# Side-chain recognition between a nanobody and TerB

The target was the tellurite resistance protein TerB from Sphingobacteriaceae, possibly a single domain of it. The site was a largely helical surface with an adjoining loop, presenting a mixture of charged, polar and nonpolar side chains.

Target sequence: MIRKDFIEAEIQKLAQVLAKILGLKNDGNVDEGIDTAFEALSESFGLSREDLEQTSVEDFQSHLASKAYSPEKLNLMAQLMFETVYPFQEVAETFLILHKTAAVINLLETEHRQQSFENLARQEQINSFLNNRQYE

The binder was a nanobody of 119 residues, numbered sequentially rather than by an antibody scheme.

Starting sequence: QVQLVESGGGLVQAGGSLRLSCAASGSISSANRTGWYRQAPGKQRELVATIFKSGGTLYADSVKGRFTISRDNAKNTVYLQMNSLKPEDTAVYYCRHTYFERYVFIDYWGQGTQVTVSS

Predicted starting complex, target first:
């Protein structure tokens, strides 16, 4: 059983990593930011780049159900996953990761009652990108 | 395909109240959330209020304490009670339902209803 103080320290570490990623991207170091996001997902969640880019959304959802992540950690996972593909490109890996990101946000809204303007804004960006493909 | 019909808009004096309704052709109990948005002339559409499937709500700062969003799943209808209306609330108000299906969020929008608040 992970103690509460270890969970809080891990959340703080991940938040600092996310701030670094956003700073790198704001400074024009987009590829470095993306690599850092993948590294954080691997180190803190055991999610390799291959897992994120190639496994089905169904398998990913089963993984989430098996892990019982805290709402705070799930929220950081969604943010990190978003940053692995932002700015968005029209390639299969981007679509797959975005569907997985949407599934994490849905879990937060429906099962964890996590409701935030930040996640609404993130959903808007994801939805706009995915729905543009649907209209064609 | 879900169709949304807004009603309840109109002309009202400042300080007055209106209740907007958004009736859906399909069940709203499965929607992740329903939001009210508004667009004033020359401005971008902005979120006013959202109610989530769980019952949680979010409000824009400009309407907190004056507007209340609610839903009636049996009637497939979401409401926006607007009290203490100001001229700045004048806009076309749009209803938006968001569903999560097959790992994607899907939005449906209403046609909009005009709210005009006279000073």
């Amino acid at each position: 059983m992970i103690r509460k103080d270890f969970i809080e320290a891990e959340i703080q570490k991940l938040a600092q990593v996310l701030a670094k990623i956003l700073g790198l991207k704001n400074d024009g170091n987009v590829d470095e930011g993306i690599d850092t996001a993948f590294e954080a997902l691997s180190e803190s969640f055991g999610l390799s780049r291959e897992d994120l880019e190639q496994t089905s959304v169904e398998d990913f959802q089963s993984h989430l159900a098996s892990k019982a992540y805290s709402p705070e950690k799930l929220n950081l996972m969604a943010q990190l996953m978003f940053e692995t593909v932002y700015p968005f490109q029209e390639v299969a890996e981007t679509f797959l990761i975005l569907h997985k990101t949407a599934a994490v946000i849905n879990l937060l809204e429906t099962e964890h009652r996590q409701q935030s303007f930040e996640n609404l804004a993130r959903q808007e960006q994801i939805n706009s990108f995915l729905n543009n493909r649907q209209y064609e | 395909q879900v169709q949304l019909v807004e009603s309840g808009g109109g002309l009202v004096q400042a300080g007055g109240s209106l209740r907007l309704s958004c009736a859906a052709s399909g069940s709203i109990s499965s929607a992740n959330r329903t939001g009210w948005y508004r667009q004033a002339p020359g401005k971008q559409r902005e979120l006013v209020a959202t109610i989530f499937k769980s019952g949680g709500t979010l409000y824009a700062d400009s309407v907190k304490g004056r507007f209340t969003i609610s839903r009636d799943n049996a009637k497939n209808t979401v409401y926006l009670q607007m009290n203490s209306l100001k001229p700045e609330d004048t806009a076309v108000y749009y209803c938006r339902h968001t569903y999560f299906e097959r790992y994607v969020f899907i939005d449906y929008w209403g046609q909009g209803t005009q709210v005009t608040v006279s000073s």

Nothing was measured experimentally: all structures and binding effects were computational predictions.

## R to M at position 33, L to F at position 58

The complex with the binder bearing M33 and F58 was predicted to be far looser than the starting one. In CDR1, R33 had formed a salt bridge with target E109, hydrogen-bonded to Q123 and rested against L120. In CDR2, L58 had covered target Q115, S116, F117 and L120. The mutant could not be placed reliably. Methionine cannot form a salt bridge and phenylalanine may have crowded its neighbors, so either could have been responsible.

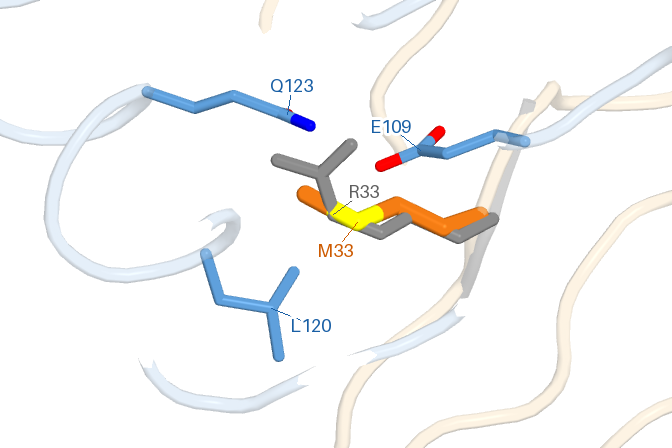
R to M at position 33, overlaid on the earlier pose near target E109, L120 and Q123, with the old side chain gray, the new one orange and target residues blue. Dashes in these pictures mark polar contacts in a single prediction; the discussion ignores those that don't recur across predictions.

## Y to G at position 103, F to Y at position 105, D to S at position 107

As a result of these three CDR3 substitutions, much predicted affinity was lost. Binder Y103 had lain against target V57, E58, Q61 and H99, binder F105 against target A102, I105, N106 and Q123, and binder D107 had hydrogen-bonded to target N127. No dependable pose emerged. Losing one ring and adding a hydroxyl to a closely packed second were plausible costs, but neither was isolated.

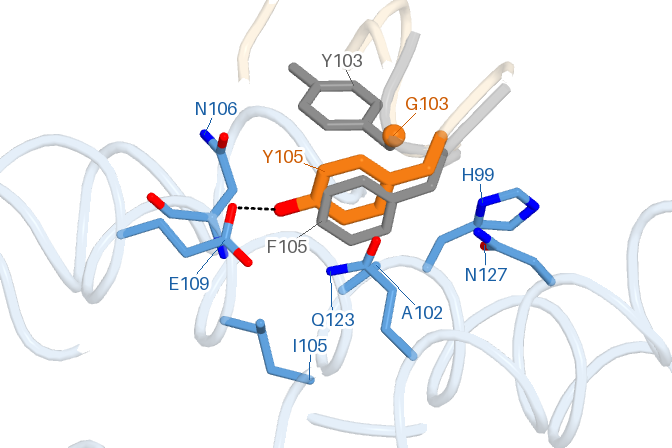
F to Y at position 105 and Y to G at position 103, with target residues including H99, A102, I105 and N106.

## V to F at position 104, F to S at position 105

One would expect this mutant to bind far more weakly than the starting design. Binder V104 had touched only target H99, whereas F105 had spanned four target residues. The modelled pose was again uncertain, suggesting that a ring at 104 could not compensate for one removed at 105, or was itself disruptive.

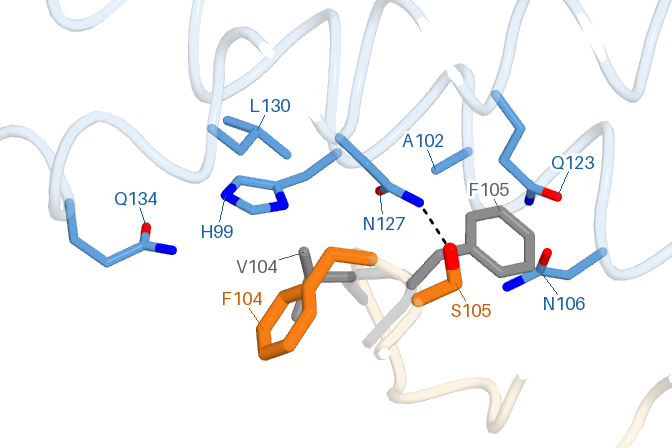
F to S at position 105 and V to F at position 104, with target residues including H99, A102, N106 and Q123.

## D to S at position 107

The complex with the binder bearing S107 alone was predicted to be tighter, and this mutant became the best design so far. Serine gave up the hydrogen bond to target N127 and found no stable partner. Binder F52 also lost contact with target L120, and binder S54 its hydrogen bond to target Q115. These losses did not explain the gain, although removing a negative charge near target E124 may have helped.

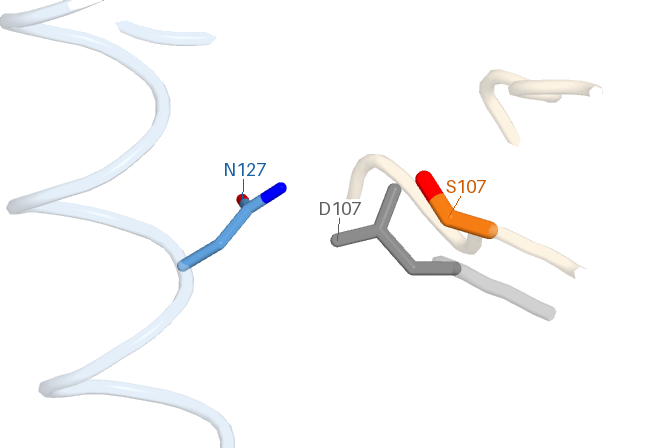
D to S at position 107, with target N127.

## F to I at position 52, S to N at position 54

With these CDR2 substitutions, predicted affinity was gained, and both were carried forward. Binder F52 had contacted target E109 and Q115, and isoleucine added R113. Binder N54 still lay against target R113 but lacked the earlier backbone hydrogen bond. Target Q115 gained hydrogen bonds from binder T50 and the G56 backbone, along with packing from L58. The pair may have let CDR2 settle closer to the target loop.

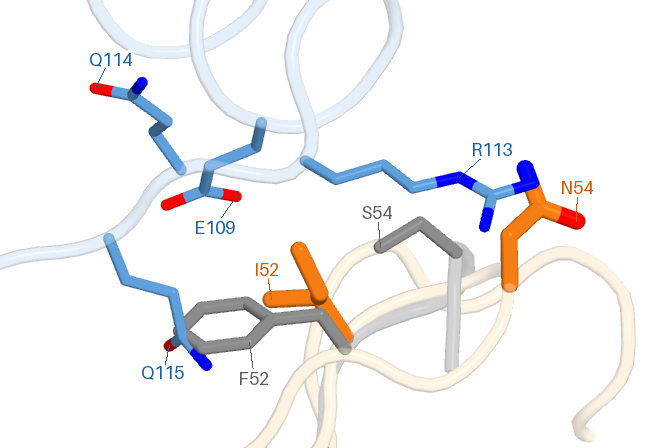
F to I at position 52 and S to N at position 54, with target E109, R113, Q114 and Q115.

## Y to Q at position 103

One would expect the Q103 mutant to bind about as tightly as the best design so far, which was retained. Binder Y103 by now hydrogen-bonded to target E58. Glutamine kept that bond, the backbone bond to target H99 and packing on V57 and H99, but no longer packed on E58 or Q61. A long polar side chain apparently could replace the ring.

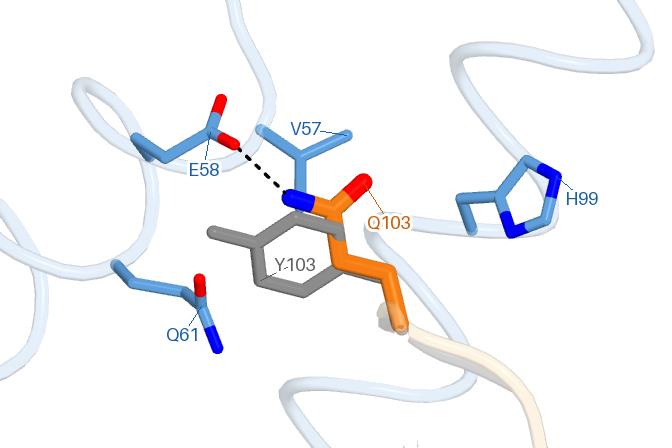
Y to Q at position 103, with target V57, E58, Q61 and H99.

## T to A at position 57, F to L at position 100, S to N at position 107

The complex bearing these substitutions was predicted to be looser than with the best design so far. Binder position 57 only grazed target Q115 either way, and N107 scarcely reached target E124 and N127. In CDR3, F100 had covered target A102, A103 and N106, but leucine reached only N106. Binder Y103 lost target Q61 and its backbone bond to H99, while binder F105 lost target I105. The smaller residue at 100 may have unseated CDR3, though it was not tested alone.

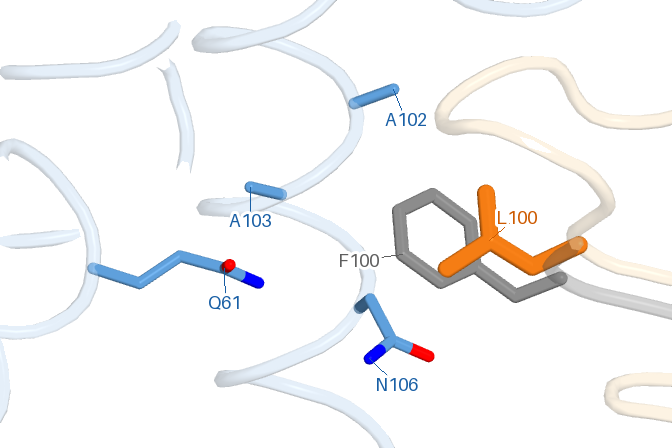
F to L at position 100, with target Q61, A102, A103 and N106.

## N to R at position 32, I to F at position 52, Y to F at position 103

As a result of this combination, predicted affinity fell sharply. In CDR1, R32 kept asparagine's hydrogen bond to target N106 and added contact with T110. Binder F52 traded target R113 for L120, and binder T50 and G56 lost their bonds to target Q115. Binder F103 lost the hydrogen bond to target E58 and contact with Q61. The restored ring at 52 may have displaced CDR2, but the three effects could not be separated.

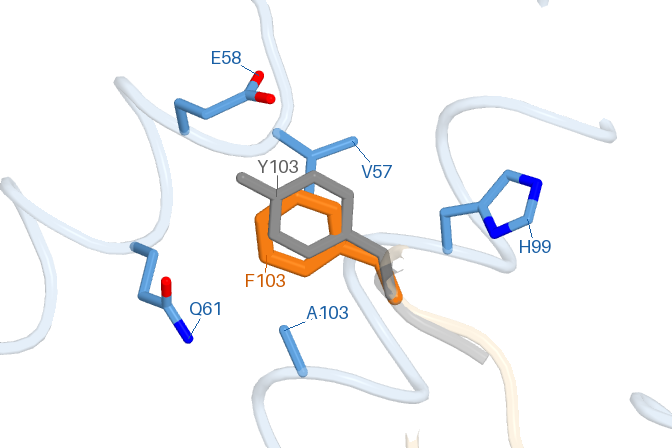
Y to F at position 103, with target V57, E58, Q61, H99 and A103.

## G to N at position 56

One would expect the N56 mutant to bind more tightly, and it became the best design so far. This CDR2 position made the same backbone hydrogen bond to target Q115 before and after, so the contacts offered no explanation. Asparagine tolerates many turn conformations favored by glycine while being less flexible, and may have steadied the loop.

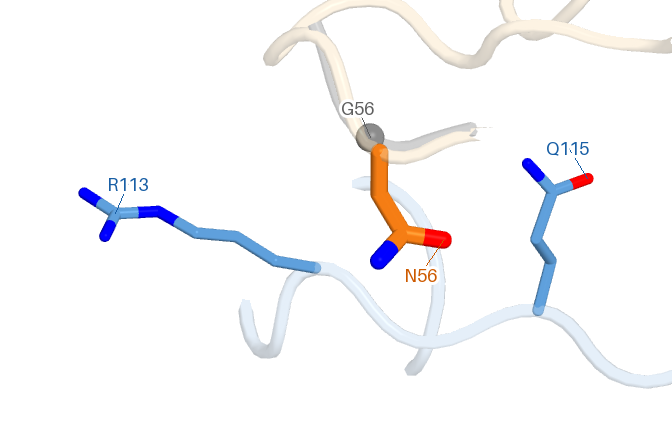
G to N at position 56, with target R113 and Q115.

## Y to R at position 103

The complex with the binder bearing R103 was predicted to be about as tight as with the best design so far, so tyrosine stayed. Arginine formed a salt bridge with target E58, packed on V57 and H99 and kept the backbone bond to H99. The new charge pair may merely have offset the packing lost on target E58 and Q61.

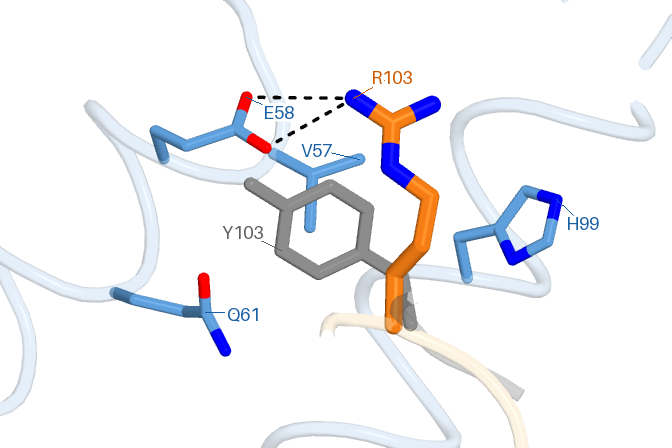
Y to R at position 103, with target V57, E58, Q61 and H99.

## T to N at position 50, F to D at position 105

With this pair, predicted affinity was lost. Binder T50 now only brushed target Q115 and L120, whereas N50 hydrogen-bonded to Q115. Binder D105 bonded to target Q123 and N127 but abandoned the ring's packing on A102, I105, N106 and Q123. Binder R33 gained packing on target E109 and lost its bond to Q123. The new polar contacts probably could not repay the loss of buried nonpolar surface.

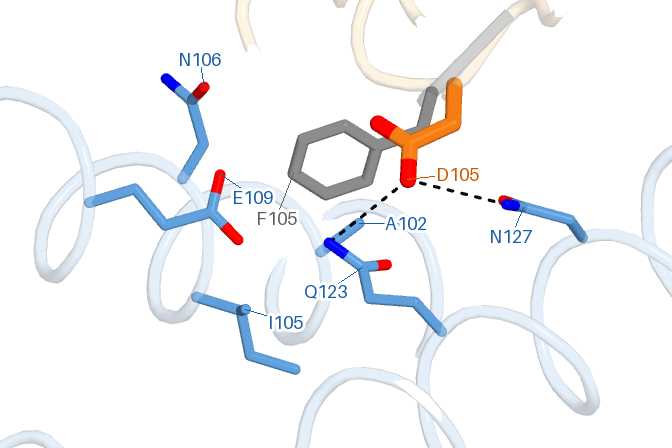
F to D at position 105, with target residues including A102, I105, Q123 and N127.

## Y to R at position 59, F to W at position 100, Y to L at position 103

One would expect this mutant to bind more weakly than the best design so far. In CDR2, position 59 remained marginal to target F117, and binder W100 contacted the same three residues as phenylalanine. Binder L103 kept only target V57 and the backbone bond to H99. Its shorter reach was a plausible cause, though the other substitutions could have contributed.

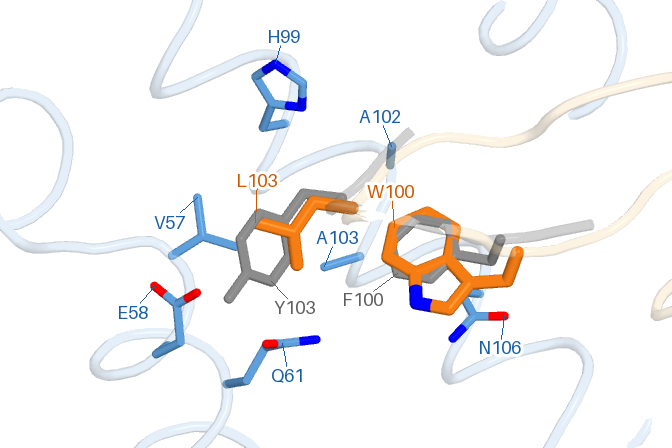
Y to L at position 103 and F to W at position 100, with target residues including V57, H99, A102 and N106.

## F to W at position 100, Y to G at position 103

The complex bearing W100 and G103 was predicted to be looser than with the best design so far. Tryptophan again covered target A102, A103 and N106, while glycine retained only the backbone bond to target H99. That bond seemed insufficient without side-chain packing, but a cost from tryptophan could not be excluded.

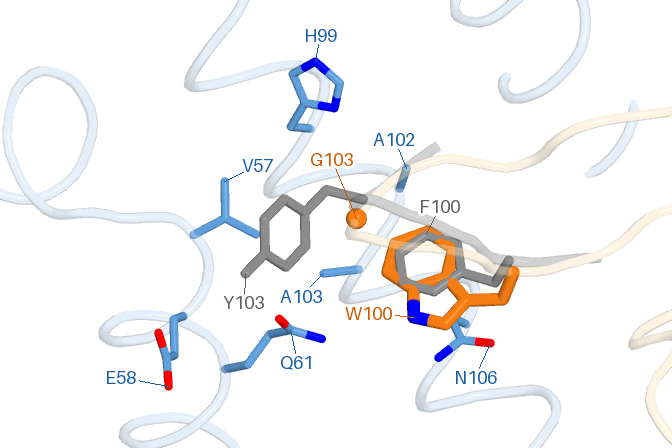
F to W at position 100 and Y to G at position 103, with target residues including V57, H99, A102 and N106.

## I to L at position 52, N to G at position 54, Y to F at position 103

As a result of these substitutions, predicted affinity was gained, and all three entered the best design so far. Binder L52 added target Q114 to E109, R113 and Q115, while G54 largely withdrew from R113. Binder F103 lost the hydrogen bond to target E58 but kept all of tyrosine's packing and the backbone bond. The hydroxyl thus appeared dispensable, and leucine may have fitted the target loop better, although no substitution could be credited alone.

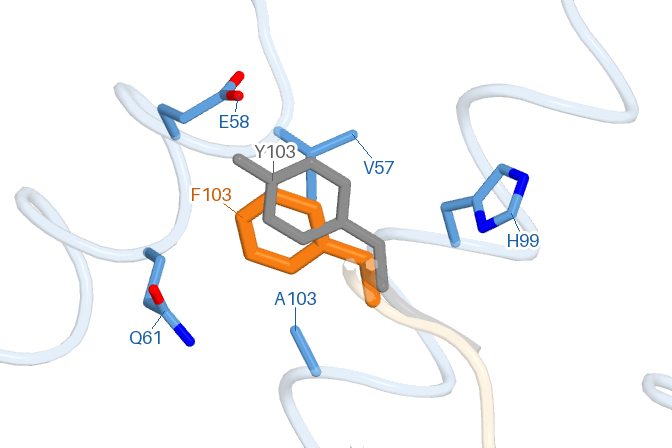
Y to F at position 103, with target V57, E58, Q61, H99 and A103.

## F to I at position 105

One would expect the I105 mutant to bind far more weakly, and it was not kept. Isoleucine contacted only target Q123 and N127, giving up A102, I105, N106 and the backbone bond to N127. Binder N32 lost its bonds to target N106 and E109, and binder F100 shifted from target A102 toward E109 and T110. Binder T50 regained its bond to target Q115. Hydrophobicity alone appeared inadequate, with the ring's shape probably positioning its neighbors.

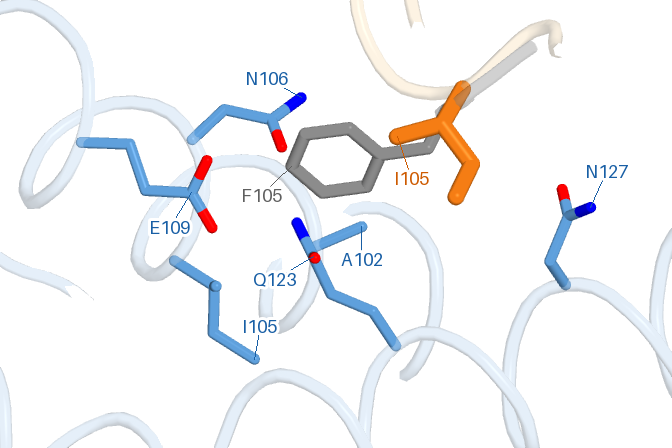
F to I at position 105, with target residues including A102, I105, N106 and Q123.

## The final design

The best design overall carried L52, G54, N56, F103 and S107. It had a confidently modelled interface and was predicted to bind far more tightly than the starting nanobody.

Final sequence: QVQLVESGGGLVQAGGSLRLSCAASGSISSANRTGWYRQAPGKQRELVATILKGGNTLYADSVKGRFTISRDNAKNTVYLQMNSLKPEDTAVYYCRHTYFERFVFISYWGQGTQVTVSS

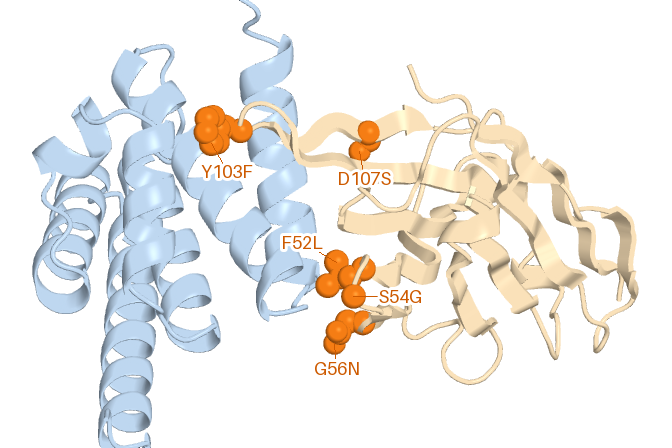
The final complex, with the target pale blue, the binder pale orange and side chains that differ from the start as orange spheres.

## What the predictions favored

Across the target helices, the predictions favored phenylalanine at binder positions 100 and 105, the latter supported by a single substitution. Position 103 accepted F, Y, Q or R, all long enough to contact both target V57 and H99. Along the target loop, they favored aliphatic L or I at 52 and asparagine at 56, while position 107 did better with serine than aspartate.

Other binder contacts were retained without being tested alone: N32 with target N106 and E109, R33 with E109 and Q123, R96 with E124, and L47 and L58 with F117. The predictions argued against replacing F105 and, less directly, against shrinking position 100 or placing G or L at 103. An added hydrogen bond or salt bridge was no guarantee of improvement when it came at the expense of packing.